# Editing a nanobody against EcaC

Target, EcaC from Kibdelosporangium sp. MJ126-NF4: MGMAARPIMQQPVDEKDHQRVREIVAEMDAALADLDATRFDARFTADAVFTTPAGQRFVGWEDITAYHQQALAAAPDGYRSHYTIDRLAFPTTDVAVVWVRQQVSLAEGTFSNVGTWVLIKKENTWWIHTIQNTGVK

Starting nanobody, numbered sequentially along its chain: EVQLQASGGGLVQPGGSLRLSCAASGITVSDILMSWYRQAPGKQREVVATIFPSGDLNYQDSVEGRFTISRDMAKNTVYLQMNSLKPEDTAVYFCNALNVGNGWPRYWGQGTQVTVSS

This is the structural model for those sequences.
């Protein structure tokens, strides 16, 4: 019985790509600090998919940004958000996977969501194709 | 339709205890951020205790050690056990649900009056 070894997909990648992906996360974090859905959604592809921590799925940039405009306009008093990158991997040189933790602060206290973000480099520009969020229980 | 029904208020002497209940329908209390708020006459409504979907708890400093929030998932009910009550705890108490995963819908129960007086 011959079993092929499980491949390691993580690639060594250009530090500029590592830095650019980290900058995109930071830009989105700053957008939430300003409750600015336009900036938050600036890096989604036209066919991106965004899934909320409660499992509601939005397909396409237009539906995503309409949701974020409404959600951020309704943000409770005292809302604050901070993203931490738990892990960043490049399964290929043009694909990044970011495991993100979001700590959310409200008047009611603090809680976390976790997310998996898939970014794709096209024509030397990094875009967000998928964000899947999960509420931490 | 989401409904929150708060009960258990009343008149009690200082040092006494009360237990408030918030029966929920249309949501599951373990999926939603559940809080107790209170509003004293002439004051702003303030959060006093929260139970998160994770089970983590948060309390206002003035009630920590005296109040305990809990939930019973079989009854879909959230409780506030209030011990060592003081006159400054006198307020209308409200149950609140906040869906933090889907655009912040917020639901309020009716208030229940708590009066701490000699």
């Amino acid at each position: 019985m011959g079993m092929a070894a499980r491949p390691i997909m993580q690639q060594p990648v250009d530090e500029k790509d590592h830095q650019r992906v980290r900058e995109i996360v930071a830009e989105m974090d700053a957008a939430l600090a300003d409750l600015d859905a336009t900036r938050f959604d600036a890096r989604f592809t036209a066919d991106a998919v965004f899934t909320t921590p409660a499992g509601q799925r939005f397909v396409g940039w237009e539906d995503i940004t309409a949701y974020h405009q409404q959600a951020l306009a309704a943000a409770p008093d005292g809302y604050r958000s901070h993203y931490t990158i738990d892990r960043l991997a490049f399964p290929t040189t043009d694909v990044a996977v970011v495991w993100v933790r979001q700590q959310v602060s409200l008047a009611e206290g603090t809680f976390s969501n976790v997310g998996t973000w898939v970014l794709i480099k096209k024509e030397n520009t990094w875009w967000i194709h998928t964000i899947q969020n999960t509420g931490v229980k | 339709e989401v409904q929150l029904q708060a009960s258990g208020g009343g008149l009690v002497q200082p040092g006494g205890s009360l237990r408030l209940s918030c029966a929920a329908s249309g949501i599951t209390v373990s999926d939603i951020l559940m809080s107790w708020y209170r509003q004293a006459p002439g004051k702003q409504r303030e959060v006093v205790a929260t139970i998160f979907p994770s089970g983590d708890l948060n309390y206002q400093d003035s009630v920590e050690g005296r109040f305990t929030i809990s939930r019973d998932m079989a009854k879909n009910t959230v409780y506030l056990q209030m011990n060592s009550l003081k006159p400054e705890d006198t307020a209308v108490y409200f149950c609140n649900a906040l869906n933090v995963g889907n655009g912040w819908p917020r639901y309020w129960g009716q208030g229940t009056q708590v009066t701490v007086s000699s």

All structures and binding outcomes here are computed, not measured.

## CDR3 and its supporting loops

The first mutant puts arginine in place of Gly101 and phenylalanine in place of Trp104, both in the binder's CDR3. On a quick pass, the prediction is binding-neutral. Arg101 trades glycine's backbone hydrogen bond to target Thr52 for one to Ala54, and lies against target Pro53, Ala54 and Gly135. Phe104 still covers target Ala74, Ala75, Pro76 and Tyr79, but loses Leu106 and the hydrogen bond to Ala71's backbone. Gain and loss may cancel. The starting design remains the current lead.

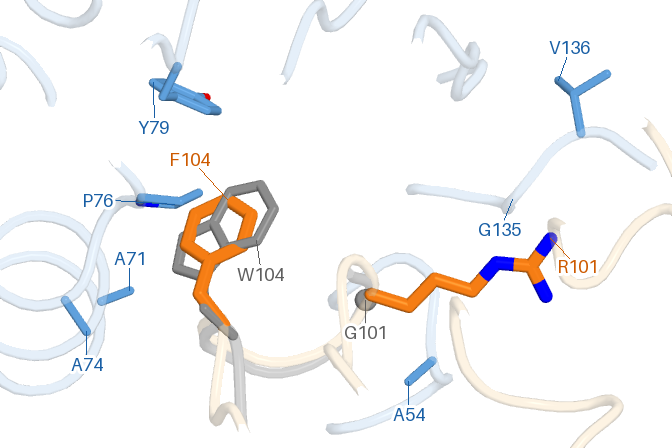
Arginine in place of Gly101 and phenylalanine in place of Trp104 near target Ala54, Ala71 and Tyr79, with old side chains gray, new ones orange and target residues blue. Throughout, dashed lines are the polar contacts of just the one model drawn; the text follows the consensus of the predictions, so the two can differ.

Glutamate in place of the binder's CDR2 Pro53, with leucine in place of Trp104, is predicted to make binding inferior to the current lead's. The proline has no stable contact, whereas the tryptophan spans a largely nonpolar target patch. The mutant cannot be placed reliably; leucine may be too small for that patch, or CDR2 may tolerate glutamate poorly.

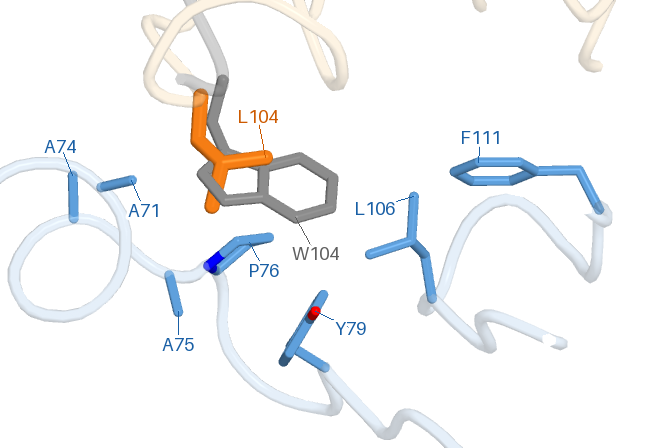
Leucine in place of Trp104, near target Ala74, Pro76, Tyr79 and Leu106.

A mutant with leucine in place of both Ser35 in CDR1 and Val100 in CDR3 is compared with the current lead. Its computed binding is judged far worse. Ser35 only grazes target Glu108, and Val100 rests on target Phe111. No dependable pose emerges, but both edits add bulk, so crowding is plausible at either site.

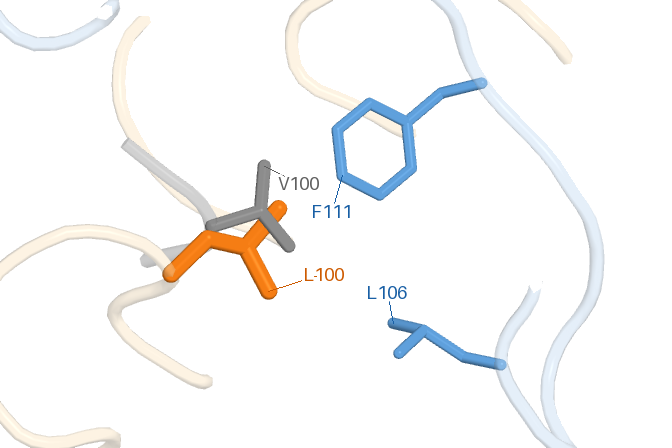
Leucine in place of Val100, beside target Leu106 and Phe111.

With threonine in place of CDR2 Ser54 and lysine in place of CDR3 Arg106, binding is expected to fall far below the current lead's. Ser54 touches target Lys137, and Arg106 forms a salt bridge with target Glu108. The new contacts are uncertain. Lysine keeps the charge but lacks arginine's flat, forked end for pairing with a carboxylate, while threonine adds a branch close to the backbone. Either could matter.

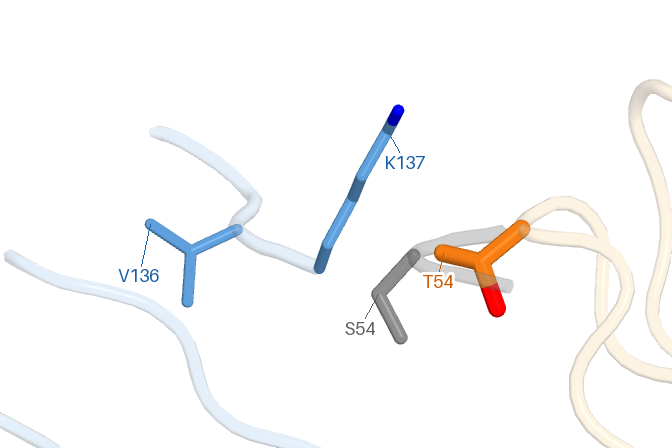
Threonine in place of Ser54, beside target Val136 and Lys137.

Under aspartate in place of Asn102 and phenylalanine in place of Trp104, both in CDR3, the modelled interaction is essentially unaffected. Asn102's hydrogen bond to target Thr52 gives way to glancing contacts with target Ala54, Gln56 and Tyr67. Phe104 again holds the middle of the tryptophan's patch. This suggests that the Thr52 bond is dispensable and a smaller aromatic ring can serve. Neither edit is kept.

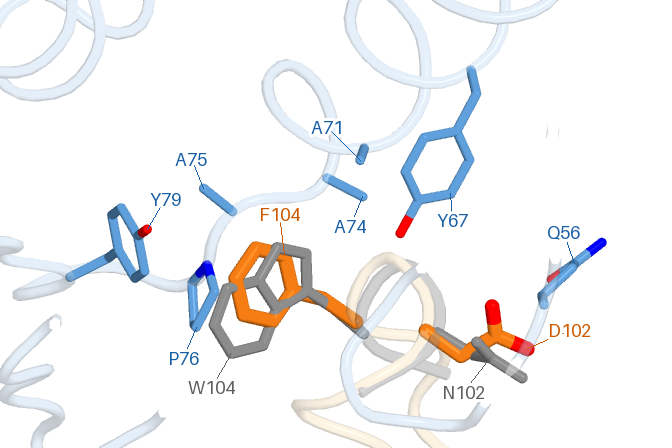
Aspartate in place of Asn102 and phenylalanine in place of Trp104, near target Gln56, Tyr67 and Tyr79.

The mutant with glycine in place of binder Pro53 and asparagine in place of Gly101 performs worse than the current lead in the prediction. Of the original pair, only Gly101 holds the target, through its backbone bond to Thr52. With no trustworthy pose, contacts cannot explain the drop, though removing a rigid proline and a flexible glycine could reshape both loops.

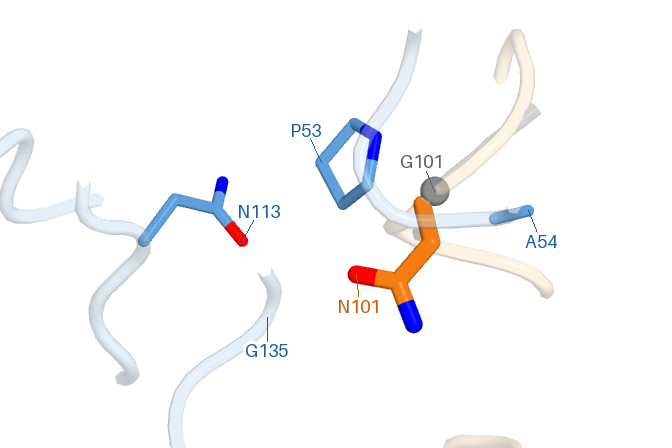
Asparagine in place of Gly101, near target Pro53, Ala54, Asn113 and Gly135.

## Around the target's Glu108 loop

Next come histidine in place of Asp31 in CDR1 and asparagine in place of Thr50 in CDR2. At a glance, the pair seems to hurt predicted binding badly. Asp31 has no lasting contact, but Thr50 sits against target Glu108 and hydrogen-bonds to its backbone. The mutant's placement is unresolved. Disturbing that bond is a reasonable guess, although the histidine cannot be cleared.

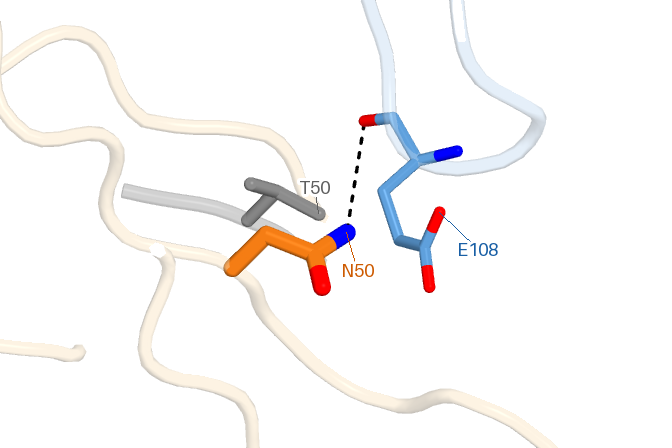
Asparagine in place of Thr50, beside target Glu108.

## CDR2 and CDR3 near target Ala54 and Lys137

Leucine in place of binder Gly101, with aspartate in place of Asn102, leaves predicted binding on par with the current lead's. Both hydrogen bonds to target Thr52 disappear. Instead, Leu101 leans on target Pro53 and Ala54, and Asp102 also meets Ala54. There appears to be room for a large side chain at 101, with the added packing perhaps only offsetting the lost bonds. The current lead stays.

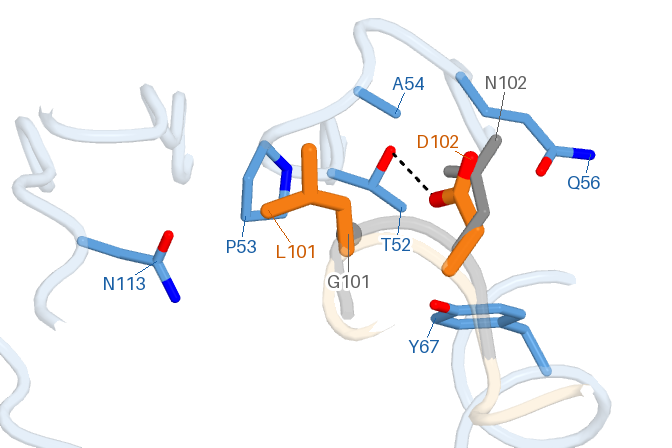
Leucine in place of Gly101 and aspartate in place of Asn102, near target Thr52, Pro53 and Ala54.

Serine in place of both Gly101 and Asn102 in the binder is weighed against the current lead, and its computed binding is judged about equivalent. Ser101 contacts target Pro53 and Ala54, while Ser102 hydrogen-bonds to target Gln56. As before, the Thr52 bonds seem to be exchanged for contacts of similar worth. These edits are set aside.

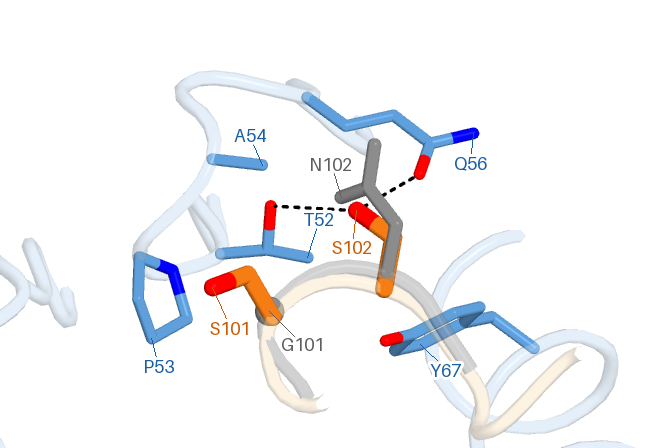
Serine in place of Gly101 and Asn102, near target Thr52, Ala54 and Gln56.

Once aspartate stands in place of binder Pro53 and arginine in place of Gly101, binding is expected to rise far above the current lead's. Unlike the proline, Asp53 reaches target Lys137, whose charge complements its own, though no salt bridge is modelled. Arg101 again gives up the Thr52 bond, lies along target Pro53, Ala54 and Gly135, and bonds backbone to backbone with Ala54. Now it also hydrogen-bonds to target Asn113 and the backbones of Ser112 and Val136, a network suited to a long side chain rich in donors. Binder Trp104 picks up target Phe111 too.

Arg101 was neutral alongside Phe104, so the gain may depend on its combination with Asp53, the retained tryptophan, or both. This mutant becomes the current lead.

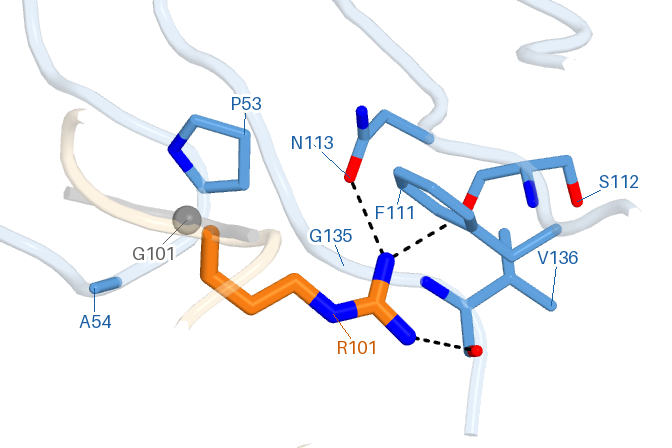
Arginine in place of Gly101, among target Ala54, Ser112, Asn113 and Val136.

With isoleucine in place of binder Asp53 and aspartate in place of Arg101, interaction with the target is predicted to be strongly disfavored. No clear pose results. Aspartate is short and cannot donate arginine's side-chain hydrogen bonds, and isoleucine offers no charge to target Lys137, so both edits may contribute.

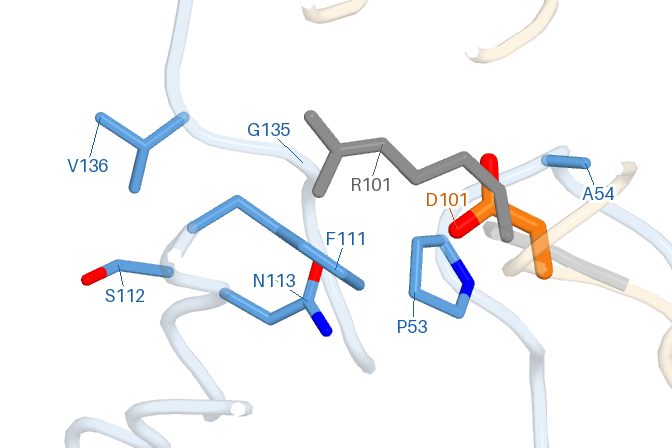
Aspartate in place of Arg101, near target Ala54, Ser112, Asn113 and Val136.

A mutant with leucine in place of CDR2 Phe52 and isoleucine in place of CDR3 Arg101 is computed to perform far worse than the current lead. Phe52 lies across the target from Glu108 to Phe111. Leucine probably covers less of that stretch, and isoleucine has no polar tip to replace arginine's, but the modelled complex is too uncertain to confirm either explanation.

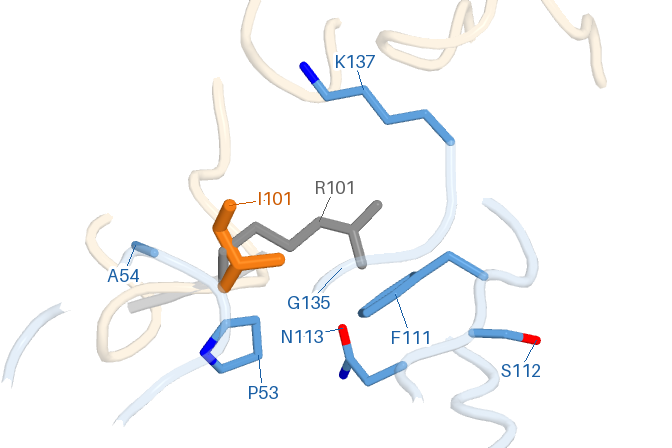
Isoleucine in place of Arg101, near target Pro53, Phe111, Ser112 and Asn113.

A quick look at glutamine in place of binder Asp53, with leucine in place of Asn102, shows a large loss of predicted binding. Gln53 lets go of target Lys137. In the current lead Asn102 hydrogen-bonds to target Thr52 and Gln56, whereas Leu102 merely rests against Ala54 and Gln56. The unedited binder Arg101 also loses its bonds to target Ala54, Ser112 and Asn113, suggesting that its network relies on the surrounding residues.

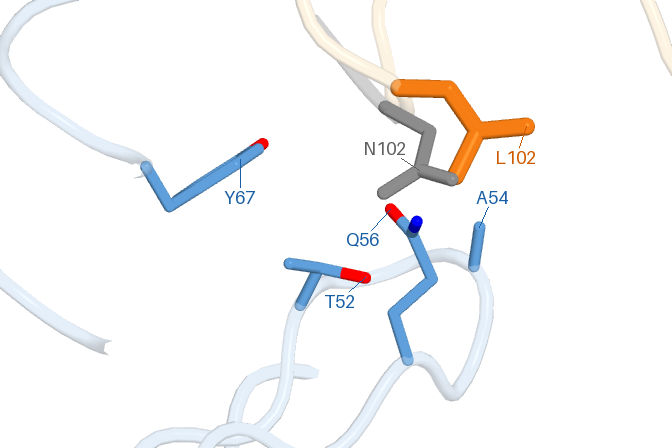
Leucine in place of Asn102, among target Thr52, Ala54, Gln56 and Tyr67.

Serine in place of Asn102 and lysine in place of Pro105, both in CDR3, are predicted to make the binder superior to the current lead. Ser102 keeps the hydrogen bond to target Gln56, touches Thr52 without bonding to it, and adds a bond to Tyr67. Binder Arg101 gains contact with target Phe111. Lys105, like the proline, makes no persistent contact, so any effect is probably indirect. The short hydroxyl side chain may fit this polar site well, but it brought no gain beside Ser101, and neither edit is tested alone. Both pass into the current lead.

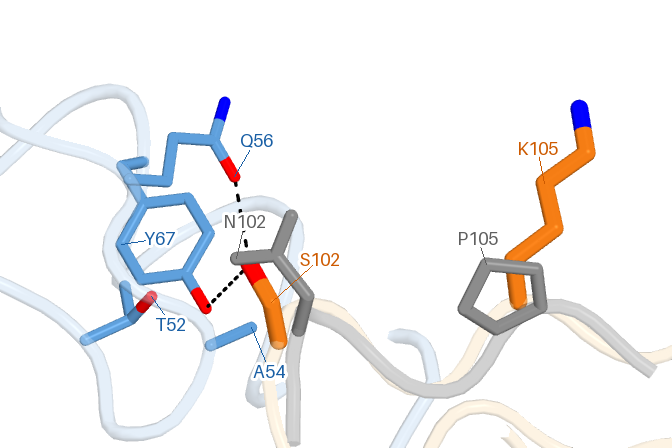
Serine in place of Asn102 and lysine in place of Pro105, shown with target Thr52, Gln56 and Tyr67.

Threonine in place of binder Ser54, with glycine in place of Ser102, is set against the current lead, and its modelled binding is judged far worse. Thr54 still touches target Lys137, but Gly102 loses the bonds to target Gln56 and Tyr67, only brushing the latter. Binder Asp53 also parts from target Lys137, and binder Arg101 from target Phe111. The missing hydroxyl is a plausible cause, yet Thr54 has now appeared in two large predicted losses.

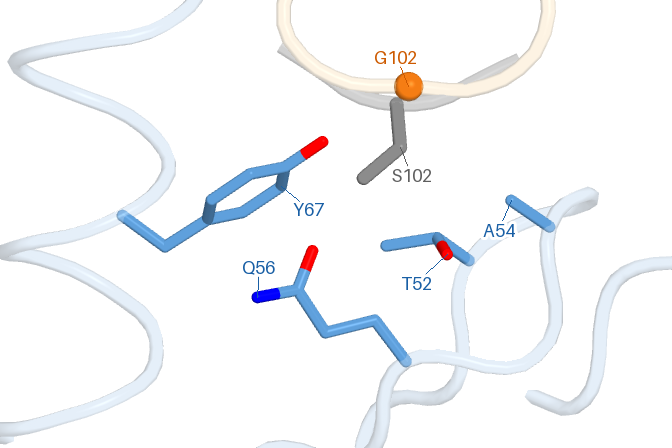
Glycine in place of Ser102, near target Thr52, Ala54, Gln56 and Tyr67.

## CDR1 and CDR2 at target Glu108

Given tyrosine in place of CDR1 Leu33 and aspartate in place of CDR2 Asn58, binding is expected to drop sharply relative to the current lead. Leu33 presses against target Glu108, and Asn58 hydrogen-bonds to that residue's backbone. The mutant has no reliable placement. Tyrosine could crowd the glutamate, while aspartate would remove a donor and bring a like charge close to it.

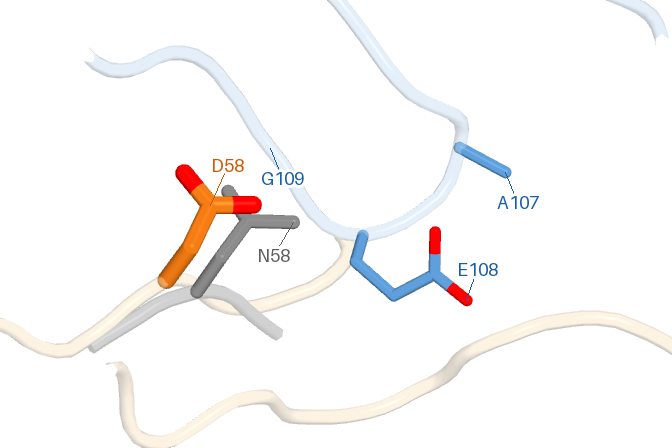
Aspartate in place of Asn58, beside target Ala107, Glu108 and Gly109.

## The whole interface

The best design carries aspartate in place of Pro53, arginine in place of Gly101, serine in place of Asn102 and lysine in place of Pro105. It is predicted to bind far better than the starting nanobody, with moderate confidence in the modelled interface.

Its sequence: EVQLQASGGGLVQPGGSLRLSCAASGITVSDILMSWYRQAPGKQREVVATIFDSGDLNYQDSVEGRFTISRDMAKNTVYLQMNSLKPEDTAVYFCNALNVRSGWKRYWGQGTQVTVSS

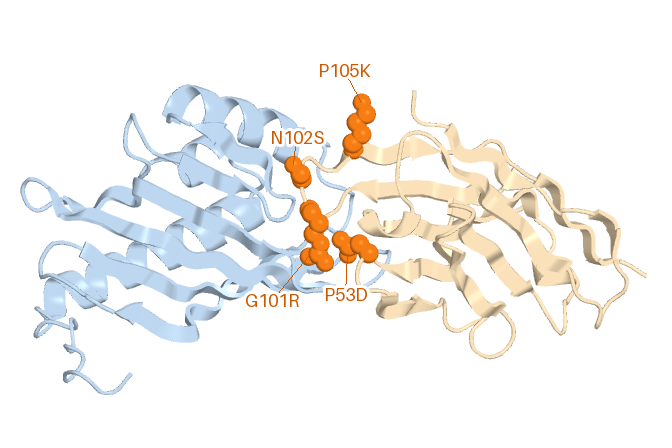
The final complex, with the target pale blue, the binder pale orange and side chains that differ from the start as orange spheres.

The predictions favor a binder that surrounds target Glu108. Binder Leu33 and Val47 supply nonpolar packing, Tyr37, Thr50 and Asn58 supply hydrogen bonds, and Arg106 supplies the salt bridge, while Phe52 and Val100 extend the contact to target Phe111. Every mutant that alters this group fares far worse, although each carries two edits.

In CDR3, they favor arginine at 101 to reach target Ser112, Asn113 and Val136, together with aspartate at CDR2 position 53 beside target Lys137. Position 102 does best as a small polar serine, accompanied by Lys105. Binder Gly103 offers its backbone to target Tyr67, and position 104 suits an aromatic ring over target Pro76 and Tyr79.

They argue against aspartate or isoleucine in place of Arg101, losing Asp53, leucine or glycine at 102, leucine at 104, threonine at 54, and added bulk or negative charge around target Glu108. Each warning rests on paired edits, and the behavior of Arg101 suggests that a side chain's value depends on the residues around it.